# A nanobody against a bacterial TfoX domain

A tryptophan sits on a strand of our target, a bacterial TfoX N-terminal domain-containing protein, in a site it shares with several methionines and many lysines. What does such a surface want from a nanobody? Every structure and outcome here comes from computation, with nothing measured at the bench.

The target sequence: MADFEILFNSITNKLSSENENVEAGKMMSSPGITYKGKVFSFYYNDKMVFRLGREFDIEKTGVSEFELLNPFKNKPPMKDWFVVSGMYQSKWEMLALQALNKMQIKLDASK

The starting nanobody: EVQLVESGGGLVQAGGSLRLSCVASGIPLFEYANAWYRQPPGNERDWVATIDETETDYADSVKGRFTVSRDNAKNTLYLQMNSLEPEDTATYYCWDMKSNIWGQGTLVTVSS

A model of the two together, with the target as the first chain:
Amino acid sequence: MADFEILFNSITNKLSSENENVEAGKMMSSPGITYKGKVFSFYYNDKMVFRLGREFDIEKTGVSEFELLNPFKNKPPMKDWFVVSGMYQSKWEMLALQALNKMQIKLDASK
Amino acid sequence: EVQLVESGGGLVQAGGSLRLSCVASGIPLFEYANAWYRQPPGNERDWVATIDETETDYADSVKGRFTVSRDNAKNTLYLQMNSLEPEDTATYYCWDMKSNIWGQGTLVTVSS
Repeated sequence: MADFEILFNSITNKLSSENENVEAGKMMSSPGITYKGKVFSFYYNDKMVFRLGREFDIEKTGVSEFELLNPFKNKPPMKDWFVVSGMYQSKWEMLALQALNKMQIKLDASK
Repeated sequence: EVQLVESGGGLVQAGGSLRLSCVASGIPLFEYANAWYRQPPGNERDWVATIDETETDYADSVKGRFTVSRDNAKNTLYLQMNSLEPEDTATYYCWDMKSNIWGQGTLVTVSS
């Protein structure tokens, strides 16, 4: 039985051990990954969610099916958060590193 | 305790203006997305506007008339509503993405 949450936890542990200021956290009560306290990725319902920015071309990474985060009815999706199912679990770590890099650039440039 | 409190609602004639405020305590707003929703009488809660660090976005029905803004120092989200129409009558709620918390709402009534 594939357990996508186990994979997510493994990615969290690896990123936090290999990168300064990366820690486990929460988004909307879901387990997440933070850089300097800001969530850049989280786990939800056998999917992994990444803050990649609205201009990110996820299809260039080999992910051809994805969604934008939409937590509520009658709302257009959030354009900067990408939802990627466990079907693409082999891409999850790379996408998490992309999201981390974008958060590092954003927060370290604004100091 | 985390809490969002809306204010500024009331009765206004069509064509008028109101400014709504949403004050947060226990969390900083503006780390992620914040939004305004509204619930017309007898209907579901509908999206009105969203603001995050890079952009604002609006429902087609309010675009050009409503403006969402924020004041990080006051931990407050605003909704400026101009050219109000009777169809804008609703209870208005603010929402915070990080905590997934809603305020208790503020009623806006637009008379014809």

We number residues sequentially along each chain, without an antibody scheme. Residues belong to the nanobody unless marked as the target's. Each mutant is compared with the reference, our leading design at that point, beginning with the starting nanobody.

## 1. E55→L and N100→H

This pair is predicted to be very harmful. In the reference, E55 in CDR2 forms a salt bridge with target R54, and N100 in CDR3 rests against target M28. Leucine cannot keep that charge pairing, but the mutant has no reliable placement, so we cannot apportion blame.

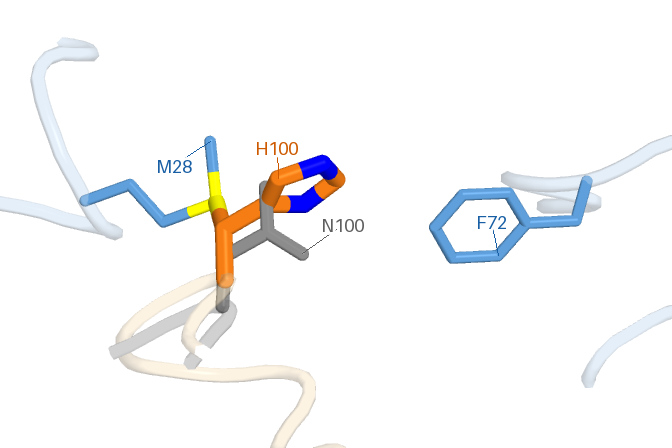
N100→H near target M28 and F72, with the old side chain gray, the new one orange and target residues blue. Here and below, any dashes link polar atoms that lie close in one sampled model; the text counts only contacts that most of the models share.

## 2. D57→N and K98→I

Predicted binding is much weaker. Asparagine removes the charge that pairs D57, in CDR2, with target K79. Isoleucine puts a branched side chain where K98, in CDR3, lies along target M27 and makes a backbone hydrogen bond with target M28. Either could matter, since the mutant's pose is uncertain.

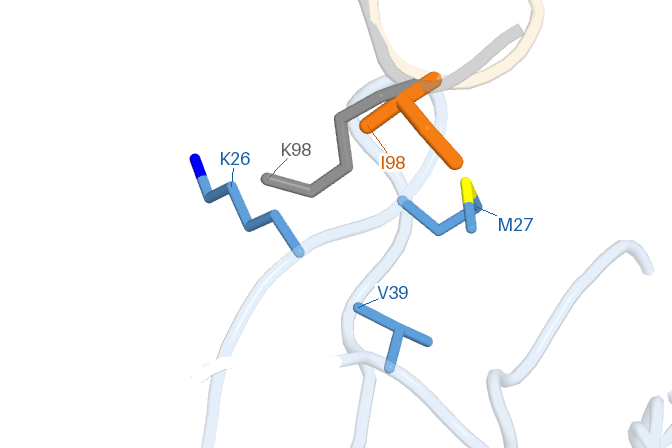
K98→I laid onto the earlier design's pose, with target K26, M27 and V39.

## 3. E31→Q, Y32→P and K98→G

These mutations are predicted to destabilize the complex severely, leaving no dependable pose. In CDR1, E31 touches target K38, while Y32 lies against target M27, V39 and W81 and hydrogen-bonds to the target's V39 backbone. Losing both the tyrosine ring and the long K98 side chain probably strips away much nonpolar contact.

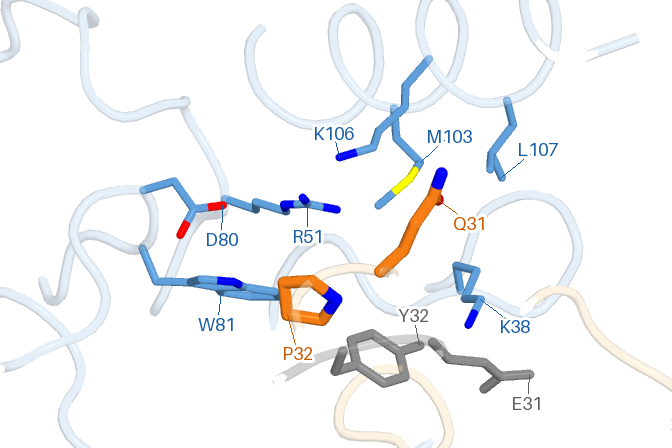
Y32→P and E31→Q, with target K38, R51 and W81.

## 4. Y32→M and E55→W

We expect this pair to hurt badly. Methionine is hydrophobic but lacks the ring and hydroxyl of Y32, and tryptophan cannot replace the salt bridge to target R54. With no trustworthy pose, both explanations remain inferences.

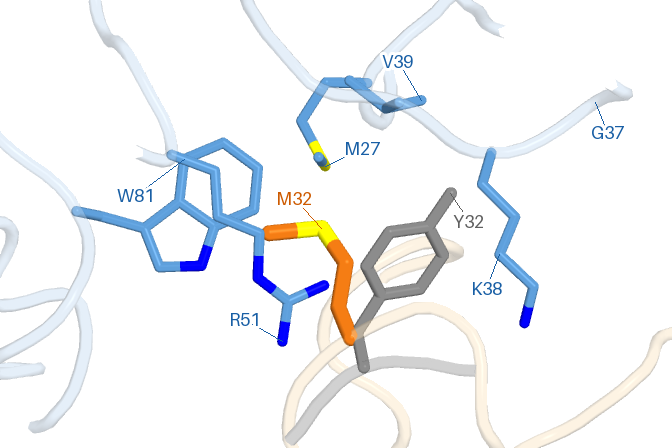
Y32→M, with target M27, V39 and W81.

## 5. T50→V and D57→E

Here predicted binding is stronger, and both mutations enter the reference. In CDR2, T50 only grazes target K75, whereas valine settles against both that lysine and target F72. Trading a hydroxyl for a methyl plausibly suits this nonpolar spot. E57 shifts its salt bridge from target K79 to K75, and framework E44 pairs with target K73. A few contacts elsewhere lapse, and neither mutation can claim the gain alone.

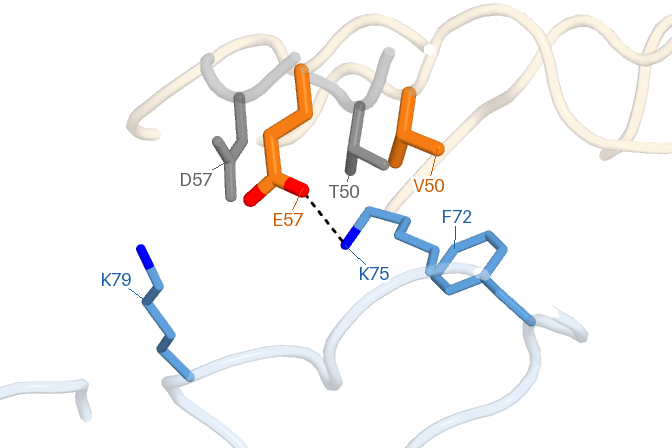
D57→E and T50→V, with target F72, K75 and K79.

## 6. A35→F and T54→F

The two phenylalanines are predicted to be highly harmful. A35 in CDR1 just reaches target F72, and T54 in CDR2 brushes target R54. Light contact need not mean room for a ring, so crowding is possible, though no credible pose emerges to show it.

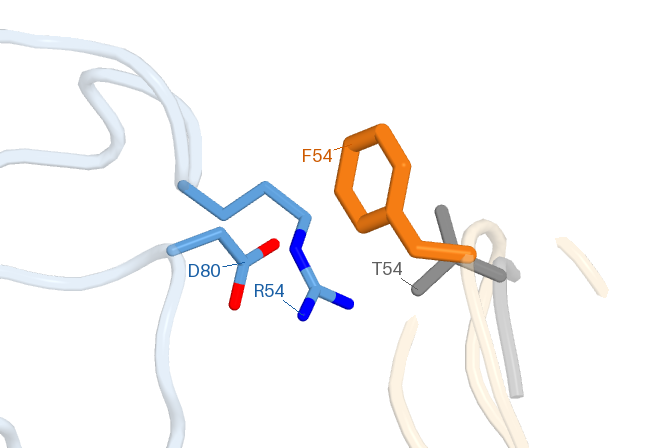
T54→F, with target R54 and D80.

## 7. P28→T, E31→Y and N100→D

This trio is predicted to stabilize the complex, and all three carry forward. Y31 gives up a salt bridge with target K38 but still leans on it, and its backbone now hydrogen-bonds to target R51. K98 gains contacts with target V39 and the target's K26 backbone. Position 28 in CDR1 has no lasting contact either way. D100 stays against target M28, and its charge may suit this lysine-rich site.

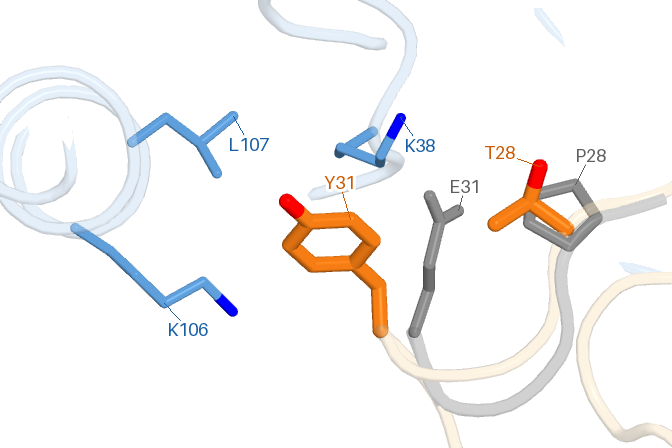
E31→Y and P28→T, with target K38, K106 and L107.

## 8. Y32→K and E53→I

Predicted binding is far weaker, and the pose is unresolved. Lysine brings a positive charge to the tyrosine's hydrophobic seat. Isoleucine removes the CDR2 carboxylate that bridges target R51 and K106. Both look like poor chemical matches.

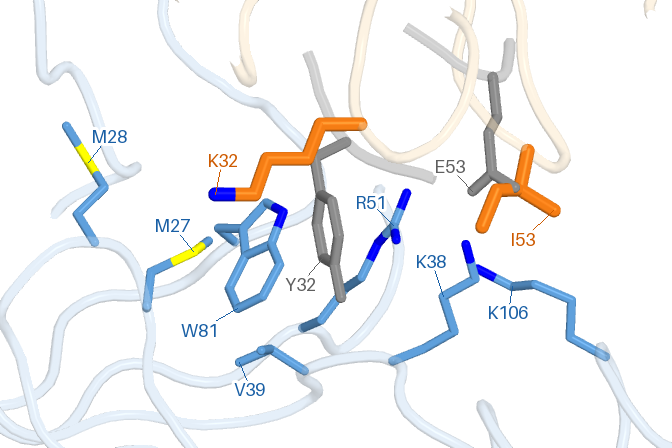
Y32→K and E53→I, with target M27, V39, R51 and K106.

## 9. Y31→E and M97→F

Together, these are expected to hurt a great deal. E31 loses the backbone hydrogen bond to target R51. In CDR3, F97 keeps methionine's contacts with target M27, M28, M78 and W81, and also reaches target L69 and P71, while K98 slips off target V39. Notice that touching more residues guarantees nothing. A rigid ring may fit less well than flexible methionine, but position 31 could also be responsible.

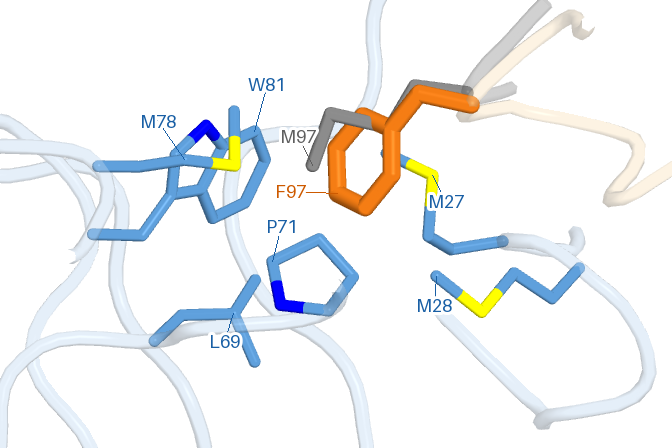
M97→F, with target M27, L69, P71, M78 and W81.

## 10. F30→Y and D52→Q

This pair is predicted to be harmless, with no real gain, so the reference stands. Neither ring at position 30 in CDR1 holds a steady contact. In CDR2, glutamine replaces a like-charge encounter with target D80 by hydrogen bonds to target D80 and W81. E55 loses a salt bridge with target K79, which may offset that benefit.

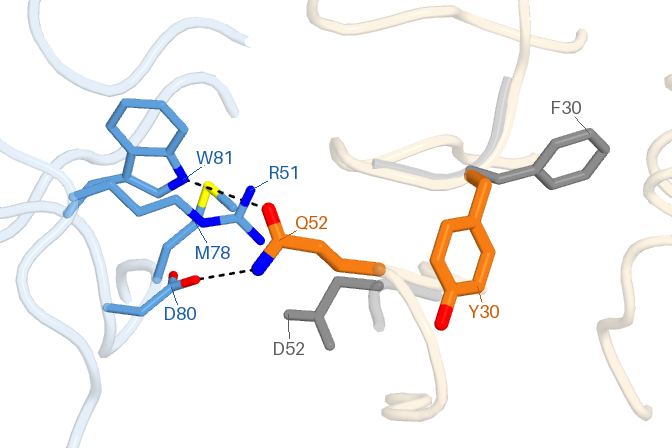
D52→Q and F30→Y, with target R51, D80 and W81.

## 11. Y31→P and E57→D

The combination is predicted to be helpful and becomes the reference. P31 keeps the contact with target K38 and the backbone bond to target R51, while adding the target's helical M103 and K106. F30 now engages target K38 and K106, and A33 meets target M78, though Y32 leaves target W81. Proline may hold CDR1 in a shape that fits the helix. D57 retains the salt bridge to target K75, so the visible gains cluster in CDR1, although neither mutation is tested alone.

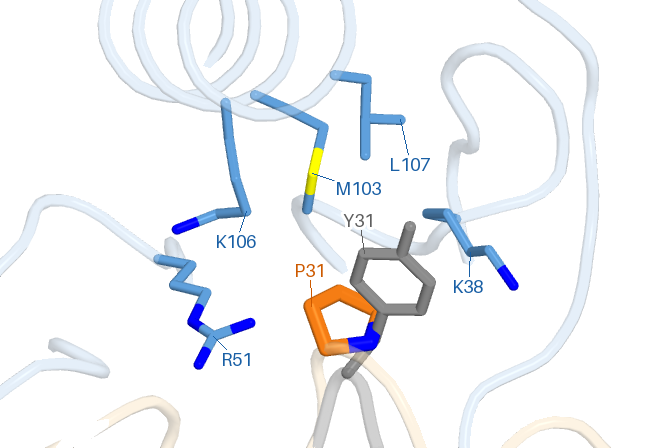
Y31→P, with target K38, R51, M103 and K106.

## 12. P31→D and K98→V

These mutations are predicted to destabilize the complex greatly. D31 gains a salt bridge with target K106 but leaves target K38 and M103, and F30 loses its hold on target K38 and K106. V98 keeps its backbone bond to target M28 but no longer reaches target K26 or V39. The new charge pair apparently cannot repay the lost fit.

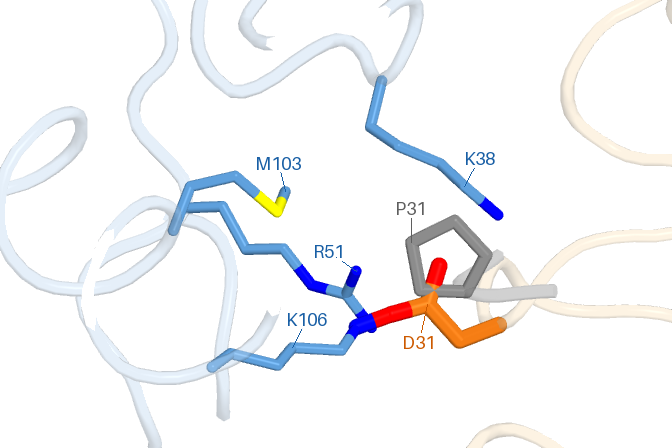
P31→D, with target K38, R51, M103 and K106.

## 13. V50→R, D52→H and D100→V

We expect these three to hurt considerably. R50 leaves target F72 and K75, hydrogen-bonds to the target's P76 and P77 backbone, and brings its positive charge near target K79. D57 also loses its pairing with target K75. H52 trades a salt bridge with target R51 for hydrogen bonds, while V100 still touches target M28. Arginine is a plausible culprit, but is not isolated.

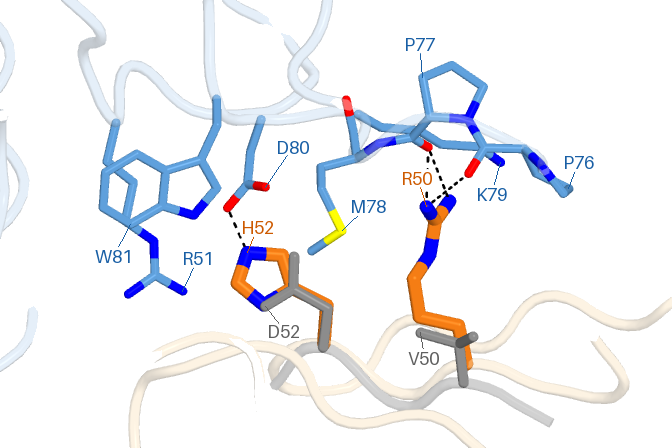
V50→R and D52→H, with target R51, P76, P77, K79 and D80.

## 14. D52→E and K98→Q

Though modest in chemistry, the pair is predicted to be very harmful. E52 touches target M78 and loses the salt bridge with target R51, yet remains near the negative target D80. Q98, like valine, gives up target K26 and V39. Reach seems to matter at both positions.

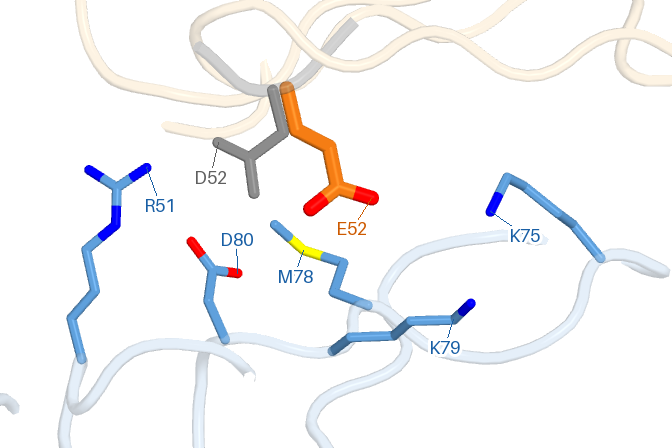
D52→E, with target R51, M78 and D80.

## 15. F30→Y and E55→Y

Predicted binding becomes much weaker. Y30 keeps target K106 but loses target L107 and the backbone bond to target K38. Y55 lies against target R54 and K79 without a salt bridge, and V50 comes away from target F72 and K75. Now that position 30 is in the interface, its extra hydroxyl may be harder to accommodate.

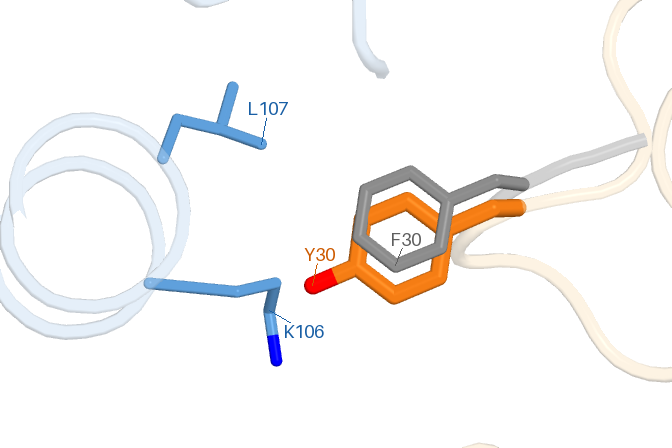
F30→Y, with target K106 and L107.

## 16. A33→M and W95→I

This mutant is predicted to destabilize the complex sharply and cannot be placed reliably. Methionine may crowd target M78, which the small A33 in CDR1 already touches. Isoleucine probably cannot cover target P71 and F72 as the broad ring of W95 in CDR3 does.

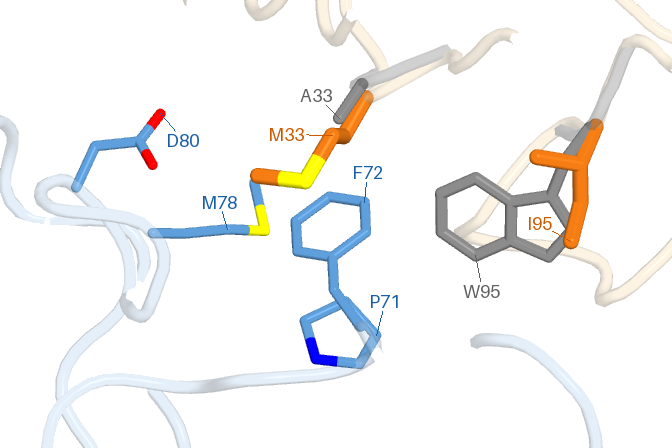
A33→M and W95→I laid onto the earlier design's pose, with target P71, F72 and M78.

## 17. V50→P and D52→S

These two are expected to hurt substantially. P50 still touches target F72 and K75, but S52 has no stable partner, so the salt bridge to target R51 disappears. E55 also parts from target R54. Proline may distort CDR2, adding to the cost of the lost charge.

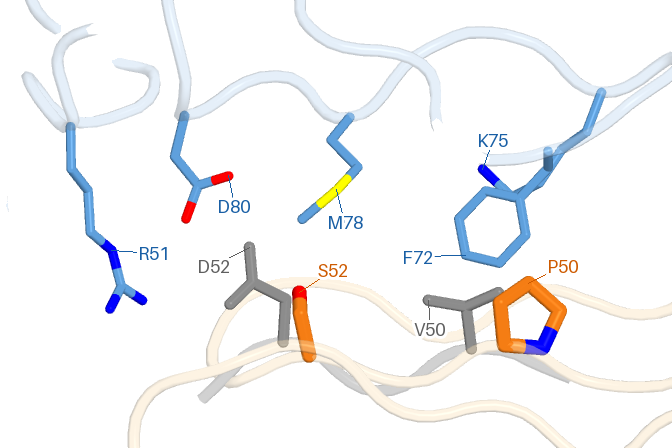
V50→P and D52→S, with target R51, F72 and K75.

## 18. Y32→R and K98→R

With both arginines, predicted binding is far weaker and the pose is in doubt. Y32 and K98 both lie against target M27 and V39. Bulky, positive guanidinium groups probably suit that nonpolar patch poorly, especially with target K26 and K38 nearby.

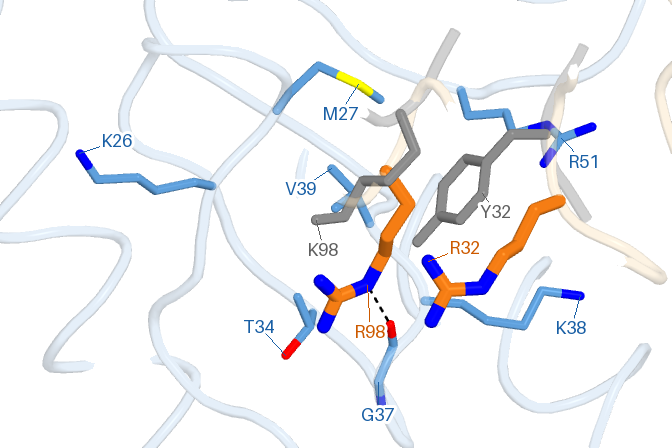
K98→R and Y32→R, with target K26, M27, K38 and V39.

## 19. F30→Y and V50→T

Adding these two hydroxyls is predicted to be very harmful. Y30 again loses target L107, P31 loses target M103, and framework W47 loses its hydrogen bond to the target's N74 backbone. T50 keeps valine's partners but is more polar. These small shifts only partly explain so large a drop.

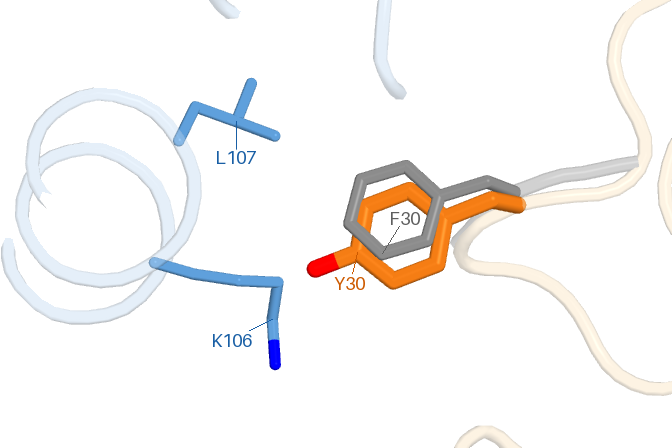
F30→Y, with target K106 and L107.

## What this target wants

The best design overall is mutant 11, which differs from the start by P28→T, E31→P, T50→V and N100→D. Its predicted binding is much stronger than the start's, and its interface is modelled with confidence.

Its sequence: EVQLVESGGGLVQAGGSLRLSCVASGITLFPYANAWYRQPPGNERDWVAVIDETETDYADSVKGRFTVSRDNAKNTLYLQMNSLEPEDTATYYCWDMKSDIWGQGTLVTVSS

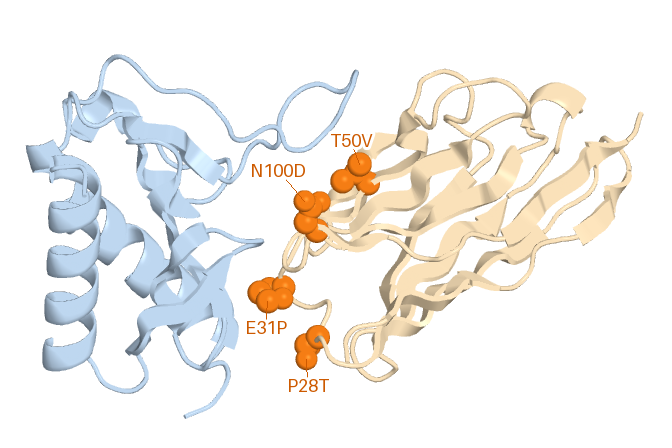
The whole final complex, with the target pale blue, the nanobody pale orange and side chains that differ from the start as orange spheres.

The predictions favor a hydrophobic center: Y32 against target M27 and V39, flexible M97 against target M27, M78 and W81, a small A33, and W95 and V50 around target F72. They favor F30 and P31 against the target's helix, and the long K98 beside its K26 and M27.

Around that center they favor acids, with E44 facing target K73, D52 and E53 facing target R51, E55 facing target R54, and D57 facing target K75. Position 57 accepts either acid.

They argue against replacing Y32 or K98, removing the acid at 53 or 55, adding positive charge, putting rings at 35 and 54, or adding hydroxyls at 30 and 50 in the final fit. Because mutations always come in groups, these are preferences inferred from combinations.